# Nanobody design against Cmr5

The target was the CRISPR type III-B/RAMP module-associated protein Cmr5 from Chloroflexota.

Target sequence: MATIRQTLEQERASSAWRDIETVTNDQQQKKYGTLARKLPTMIQMNGLGTTLAFLMAKGKSKSDDGHTLIFNHLSKWVLSKIEPAGKYKDLMVLVRNVETDVYRRATTEAIEYGIWLKRYVEAKDWGSADGDDSP

Starting nanobody, numbered sequentially rather than by an antibody scheme: QVQLVESGGGLVQAGGTLKLSCAASGSDIDDYSMAWYRQAPGKQRELVASINVLGGTYYADSVKGRFTISKDNAENTLYLRMNSLKPEDTAVYYCKAAGVDDDKQYEYWGQGTQVTVSS

The predicted pose of the binder on its target:
Amino acid sequence: MATIRQTLEQERASSAWRDIETVTNDQQQKKYGTLARKLPTMIQMNGLGTTLAFLMAKGKSKSDDGHTLIFNHLSKWVLSKIEPAGKYKDLMVLVRNVETDVYRRATTEAIEYGIWLKRYVEAKDWGSADGDDSP
Amino acid sequence: QVQLVESGGGLVQAGGTLKLSCAASGSDIDDYSMAWYRQAPGKQRELVASINVLGGTYYADSVKGRFTISKDNAENTLYLRMNSLKPEDTAVYYCKAAGVDDDKQYEYWGQGTQVTVSS
């Protein structure tokens, strides 16, 4: 049977589910969940660059911290769709180096992906919308 | 410096399978975004598949569902497994490593390996 080609929305959903499955620590699930519930709004209100800087600062480069996990999950997905030629190591590097049209496309894609992360953490009942992990 | 050497090309019948390898030396491929490009005679070089530093993958529409890109960090090698090959997949396949360090952009290319798919 030939492999069925997926739509972009199906690809977002599948990738976001795999990302969620990587978060196995209970405390980080709560932190990740609180962040993901707010993530689309944070990007819309504060912009992509500001949101990424916040995640980097709060995660302090700790690989298992919920802020770092969300930063890496966003970077992995958005880079693969916006810059498939693959020269940027993370999304913060991209936002520093690209023209306005690429920045806007990256922002839109980050919001769309963040909506799926939010849906999944809500379904799993991770964190809360009123948690203490506000900017 | 990163040096990239492709292998695994050859002649194959339509419907067949090939696995391309790109052995890297001089640096750890985990530090780079890796990609496969191809160039058919009279055509521009095109991106076939990529895998970024964080593991996110991209596939051109013409190869989705048939090709798989992967890394083996222990062997410092990038792979492209090509299934259900078609004559239009005939091309020279190139491995690329790319990154940005201190705002300087780095791009390294292999010499290419020929893939020929007969009907």
């Amino acid at each position: 049977m030939a492999t069925i080609r997926q739509t972009l929305e199906q690809e977002r959903a599948s990738s976001a589910w795999r990302d969620i499955e990587t978060v196995t620590n209970d405390q980080q699930q709560k932190k990740y969940g609180t962040l993901a519930r707010k993530l689309p709004t944070m990007i819309q209100m504060n912009g992509l660059g500001t949101t990424l800087a916040f995640l980097m600062a709060k995660g302090k480069s700790k690989s298992d911290d919920g802020h770092t996990l969300i930063f890496n999950h966003l970077s992995k997905w958005v880079l693969s769709k916006i810059e498939p030629a693959g020269k940027y190591k993370d999304l913060m590097v991209l936002v520093r180096n690209v023209e306005t049209d690429v920045y806007r496309r990256a922002t839109t894609e980050a919001i769309e992906y963040g909506i799926w992360l939010k849906r999944y953490v809500e379904a799993k009942d991770w964190g809360s919308a009123d948690g203490d992990d506000s900017p | 410096q990163v040096q990239l050497v492709e292998s695994g090309g050859g002649l194959v019948q339509a419907g067949g399978t090939l696995k391309l390898s790109c052995a890297a030396s001089g640096s750890d491929i985990d530090d780079y975004s890796m990609a496969w490009y191809r160039q058919a005679p009279g055509k521009q070089r095109e991106l076939v598949a990529s895998i970024n530093v964080l593991g996110g993958t991209y596939y051109a529409d013409s190869v989705k569902g048939r090709f798989t890109i992967s890394k083996d960090n222990a062997e410092n090698t990038l792979y492209l497994r090509m299934n259900s090959l078609k004559p239009e997949d005939t091309a020279v396949y190139y491995c690329k490593a790319a990154g940005v360090d201190d705002d300087k952009q780095y791009e390294y290319w292999g010499q290419g390996t020929q893939v020929t798919v007969s009907s």

All structures and binding outcomes described here were computed predictions, and none was measured experimentally.

## CDR2 and the contacts around the target's P84–G86 loop

The first design changed binder N52->F. This CDR2 asparagine had formed a hydrogen bond to the backbone of target K76. The binder bearing N52->F was predicted to underperform the starting design by a wide margin. It could not be placed reliably on the target, probably because a phenyl ring adds bulk and cannot replace the amide's hydrogen bond.

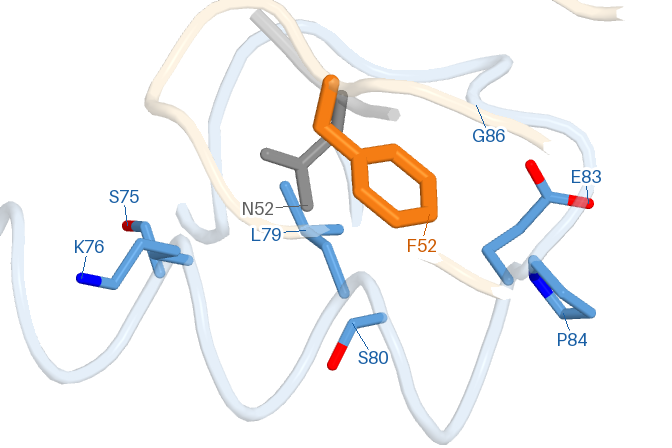
Binder N52->F near target K76, L79 and S80, with the old side chain in gray, the new one in orange and target residues in blue. Only one of the repeated predictions is pictured each time, with dashes for its possible hydrogen bonds; some don't hold up in repeat predictions, and the text doesn't count them.

S33->K + S50->R + A98->L + G99->S replaced two binder serines that bonded to the backbone of target G86 and P84, respectively, and two CDR3 residues that grazed target G86 and K87. With these changes, binding was expected to be much poorer. No convincing complex emerged. Long, charged side chains may not fit where serines approached the loop so closely, although no change was isolated.

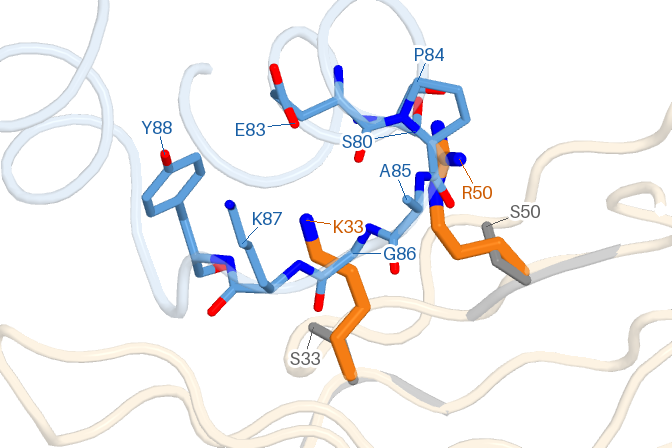
Binder S33->K + S50->R, overlaid on the earlier pose, near target P84, A85 and G86.

L54->F enlarged a CDR2 leucine that rested against N72, S75 and K76 on a target helix. The change left the nanobody a stronger predicted binder, and this design became the running best. F54 kept those contacts and also reached target L79 and D90, suggesting that the broad ring covered the surface between helix and loop more fully.

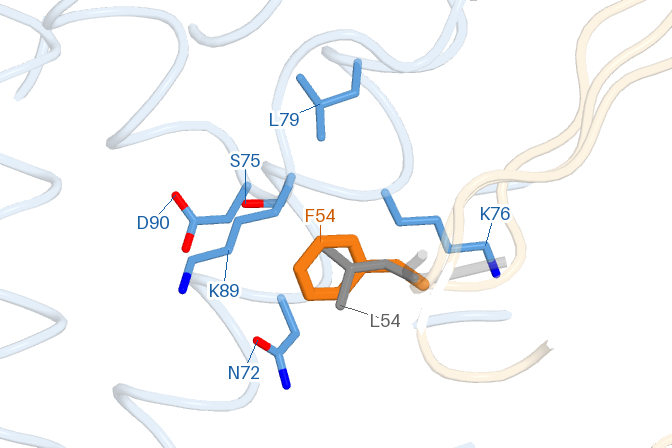
Binder L54->F among target N72, S75, K76, L79 and D90.

A98->T altered a CDR3 alanine in slight contact with target A85 and G86. The prediction suggested essentially unchanged binding, and alanine was retained. Threonine touched the same residues just as lightly, so its added hydroxyl and methyl groups apparently found no useful partner.

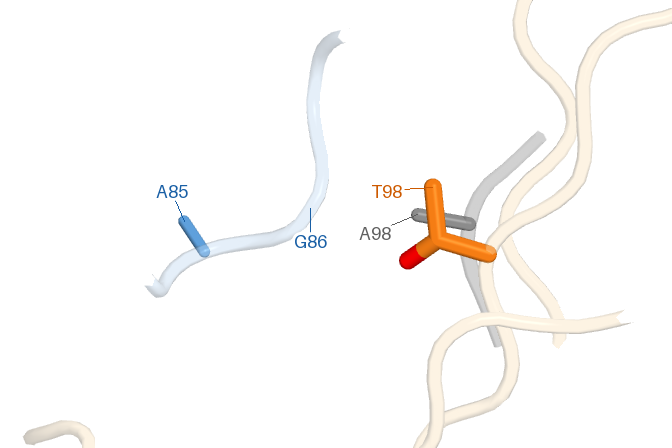
Binder A98->T beside target A85 and G86.

F54->A + A98->S + D103->N removed the binder's ring from the target helix, altered the alanine near target A85 and G86, and neutralized an aspartate that formed a salt bridge with target R96 in the running best. The combination greatly weakened predicted binding. No reliable binding mode was found. Lost packing and lost charge pairing were both plausible causes, and the serine could also have contributed.

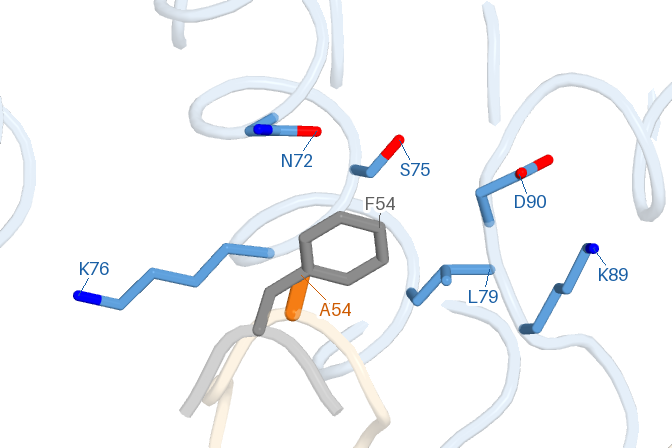
Binder F54->A near target N72, S75, K76, L79 and D90.

S33->P + S50->I + A98->G changed binder residues facing the target loop. S50 had bonded to the backbone of target P84, while S33 brushed target G86 and A98 brushed target A85 and G86. This design was predicted to fall far short of the running best. Its position on the target was unresolved. Isoleucine cannot supply serine's hydrogen bond, and proline and glycine may have disturbed the binder's backbone.

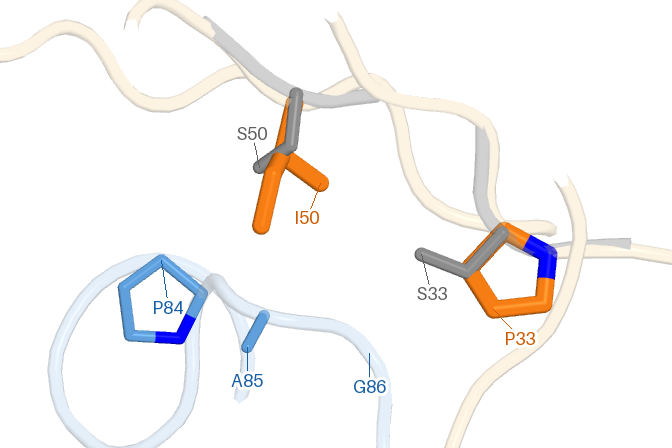
Binder S50->I + S33->P, overlaid on the earlier pose, beside target P84, A85 and G86.

## CDR2 and CDR3 along the loop and its flanking helices

N52->D + Y58->V + K96->M + V100->W spanned both CDRs. Binder N52 and K96 had bonded to the backbone of target K76 and A85, while binder Y58 and V100 lay against target P84 and Y88. With this set, binding was expected to be far poorer. The model settled on no dependable arrangement. Removing hydrogen-bond donors at 52 and 96 was a possible cause, and the effect of tryptophan could not be separated.

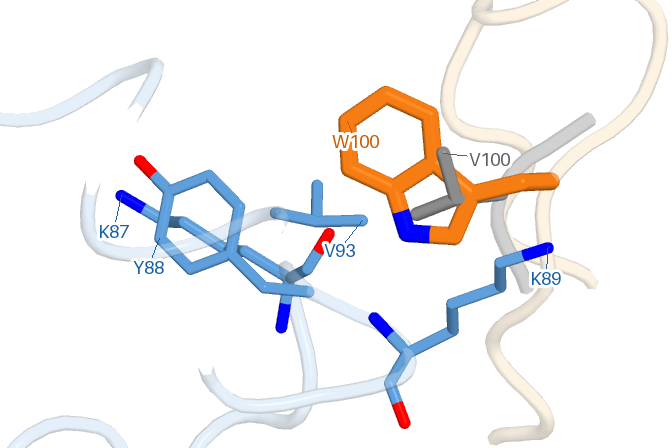
Binder V100->W, superimposed on the earlier pose, near target K87, Y88, K89 and V93.

A98->S was next made alone, at the binder alanine that lightly touched target A85 and G86. It left the nanobody a much weaker predicted binder. No trustworthy complex was obtained. The contacts did not explain this result, since threonine, which is larger and also carries a hydroxyl, had been tolerated.

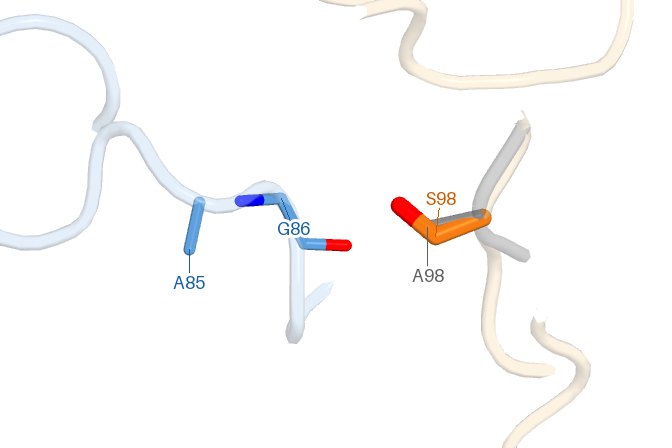
Binder A98->S, superimposed on the earlier pose, beside target A85 and G86.

G56->L + V100->N + D103->Y replaced a binder glycine that skimmed target K76 and S80, the valine against target Y88, and the aspartate paired with target R96. Modelling suggested much poorer binding. The binder had no well-defined placement. Crowding at 56, poorer nonpolar packing at 100 and the missing salt bridge could each have played a part.

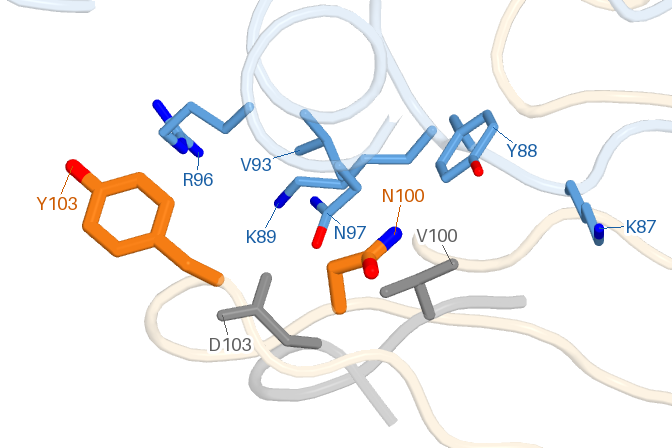
Binder V100->N + D103->Y near target Y88, V93, R96 and N97.

N52->S shortened the binder side chain that bonded to the backbone of target K76. The change sharply weakened predicted binding. As with phenylalanine, no credible complex formed in the model. Because both a bulky residue and a small polar one fared badly, the site probably depended on the reach and geometry of asparagine's amide.

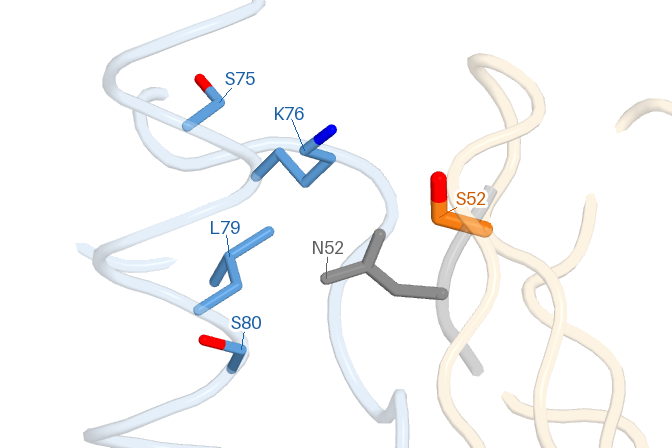
Binder N52->S beside target S75, K76, L79 and S80.

D103->Y, now on its own, replaced the CDR3 partner of target R96. The binder bearing it was predicted to underperform the running best severely. It could not be docked with confidence. Tyrosine is bulky and uncharged, so the result was consistent with the salt bridge helping to hold this version of CDR3 against the helix.

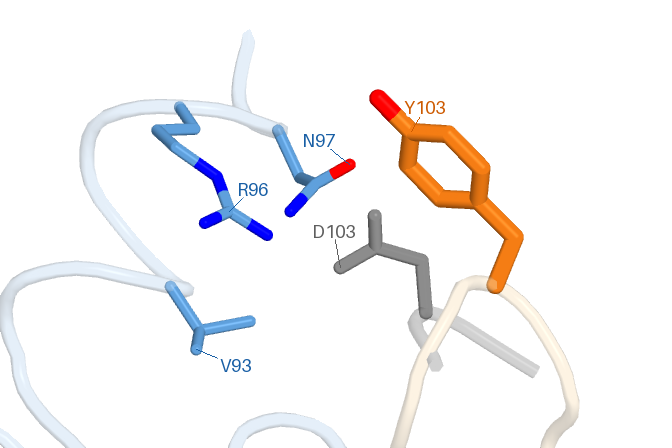
Binder D103->Y, overlaid on the earlier pose, near target V93, R96 and N97.

N52->D + Y58->D + D103->S altered the binder's hydrogen bond to target K76, its packing against target P84 and its salt bridge with target R96. With these changes, binding was expected to be much poorer. No clear binding mode remained. Aspartate resembles asparagine in shape but cannot donate a hydrogen bond to a backbone carbonyl, which may have compounded the loss of the ring at 58 and the charge at 103.

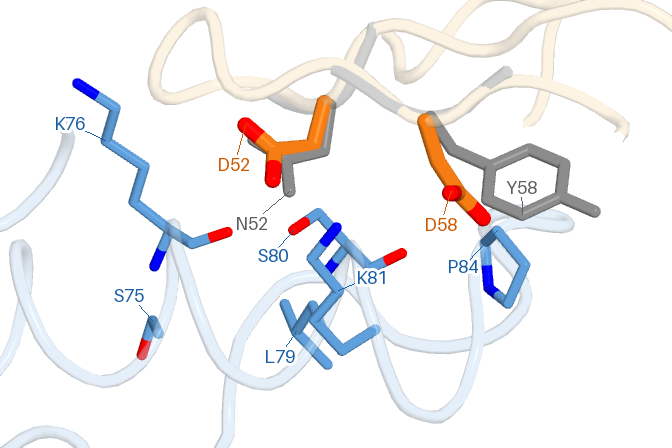
Binder N52->D + Y58->D, overlaid on the earlier pose, near target K76, S80 and P84.

## The target's K87–K89 segment

D30->S + G99->L + V100->Y was made on the running best, which still carried only L54->F. Binder D30 and G99 had no persistent target contact, and V100 lay against target Y88. The combination yielded a stronger predicted binder and was carried forward.

Binder Y100 formed backbone-to-backbone hydrogen bonds with target K87 and K89 and contacted target K87, Y88, V93 and N97. Binder L99 rested on target K89, while S30 still had no steady partner. Elsewhere, binder S33 regained its bond to target G86, A98 met target K87, and D101 formed a salt bridge with target K89. The larger CDR3 side chains probably seated the loops more closely together, although no single change could be credited.

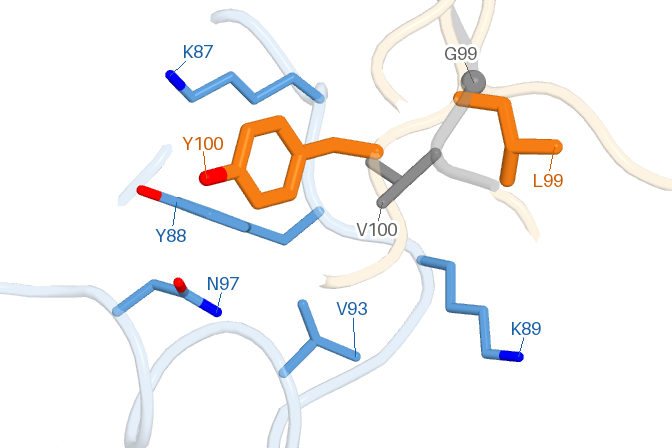
Binder V100->Y + G99->L against target K87, Y88, K89, V93 and N97.

S33->A + V53->P + L99->F + D101->T changed the binder serine bonded to target G86 and the binder residues around target K89. V53 had grazed that lysine, L99 had leaned on it, and D101 had both touched it and paired with its charge. The prediction suggested better binding, and this design became the running best.

Binder A33 lay against target G86 and K87, and P53, F99 and T101 all packed around target K89. The gain came despite the loss of a hydrogen bond and a salt bridge. Enclosing the lysine's long hydrocarbon stem may have been worth more than pairing with its charged tip, and proline may have stiffened CDR2, but these contributions were not separated.

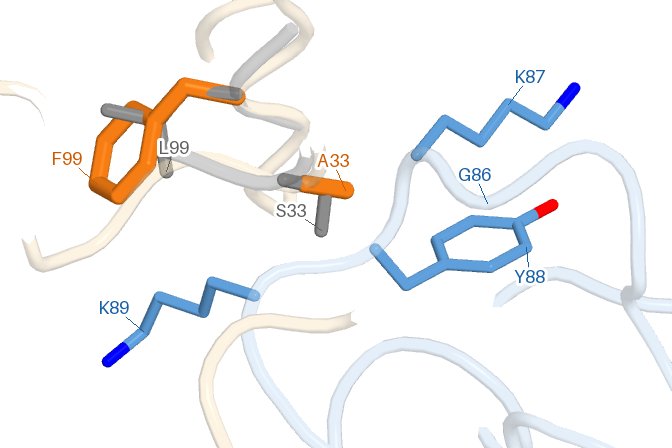
Binder S33->A + L99->F beside target G86, K87, Y88 and K89.

## CDR2 near target S80 and P84

T57->R + Y58->A + F99->Y changed a binder threonine that brushed target S80 and the rings resting on target P84 and K89. Together they had little effect on predicted binding and were not kept. R57 still only brushed target S80, A58 still met target P84, and Y99 stayed on target K89. The ring at 58 thus appeared dispensable in this setting, although offsetting effects could not be excluded.

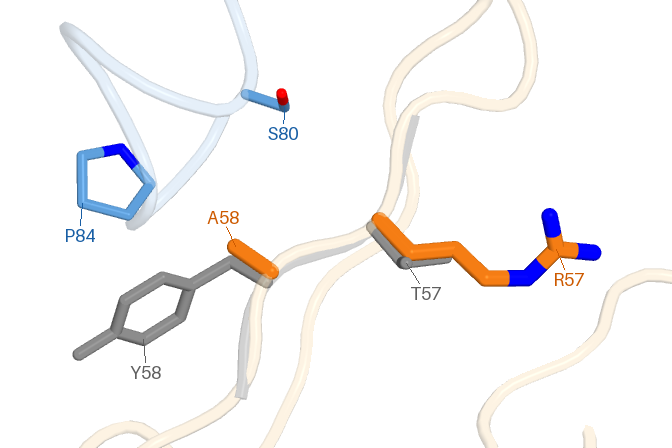
Binder Y58->A + T57->R near target S80 and P84.

N52->D + G56->A + Y100->H replaced the binder asparagine bonded to target K76, the glycine close to target K76 and S80, and the tyrosine lying along target K87–K89. This design was predicted to perform far below the running best. Its placement was uncertain. Histidine could in principle keep the backbone bonds, so the known sensitivity of position 52 offered a likely explanation, without ruling out the other changes.

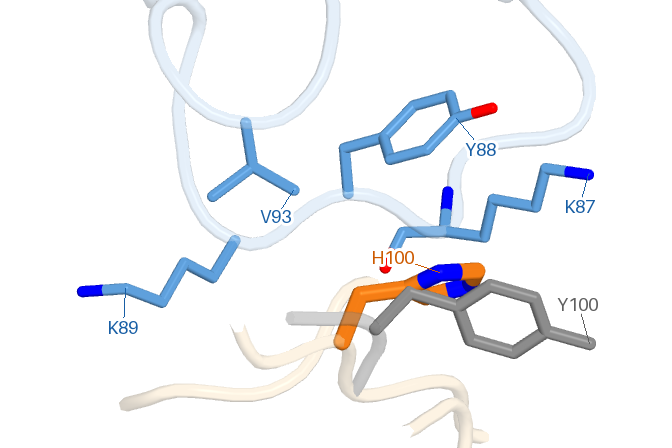
Binder Y100->H, superimposed on the earlier pose, near target K87, Y88, K89 and V93.

S50->G + G56->M + Y58->H altered the binder serine bonded to the backbone of target P84, the glycine beside target K76 and S80, and the tyrosine against target P84. With these changes, binding was expected to be much poorer. The model gave no reliable complex. Since alanine had been tolerated at 58, the missing hydroxyl at 50 or added bulk at 56 seemed the likelier cause, though histidine was not tested alone.

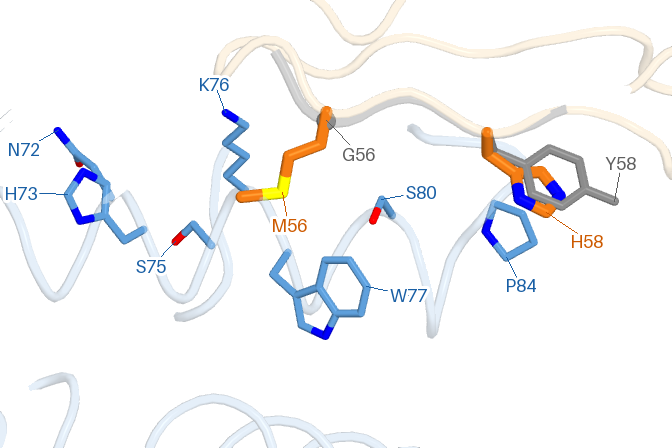
Binder Y58->H + G56->M, superimposed on the earlier pose, near target K76, W77, S80 and P84.

## The complete interface

The best design overall carried D30->S + S33->A + V53->P + L54->F + G99->F + V100->Y + D101->T. It was predicted to bind far better than the starting nanobody, and its interface was modelled with confidence.

Final sequence: QVQLVESGGGLVQAGGTLKLSCAASGSDISDYAMAWYRQAPGKQRELVASINPFGGTYYADSVKGRFTISKDNAENTLYLRMNSLKPEDTAVYYCKAAFYTDDKQYEYWGQGTQVTVSS

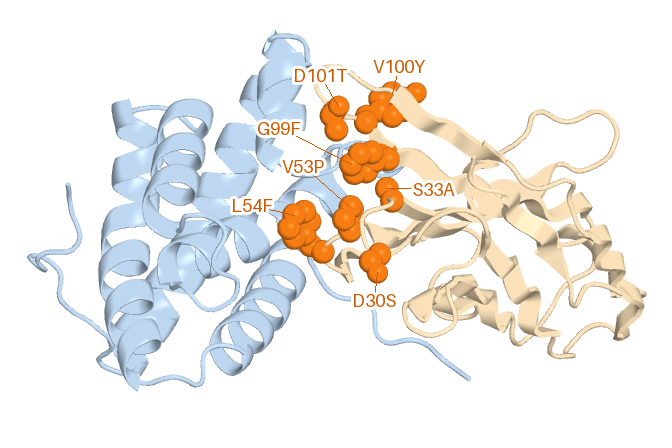
The whole final complex, with the target in pale blue, the binder in pale orange and side chains that differ from the start as orange spheres.

The predictions favored a binder that hydrogen-bonded to the target's backbone and surrounded those bonds with close packing. Binder N52, S50 and K96 supplied polar side chains for the backbone of target K76, P84 and A85–G86, respectively, while the main chain of binder Y100 paired with target K87 and K89. Phenylalanine at binder position 54, against the target's N72–L79 helical stretch, was the only gain traced to a single change. Favored in combination were an aromatic residue at 100 against target Y88, a small residue at 33, and proline at 53, an aromatic ring at 99 and threonine at 101 around target K89. An acidic CDR3 residue near target R96 also appeared useful. Binder D103 filled that role earlier, whereas in the final design D102 did so and also bonded to target N97.

The predictions disfavored every replacement tried for binder N52, as well as A98->S and D103->Y individually. Designs that removed S50, enlarged G56 or cut F54 back to alanine also fared poorly, though always alongside other changes, so these binder residues are best preserved as a precaution.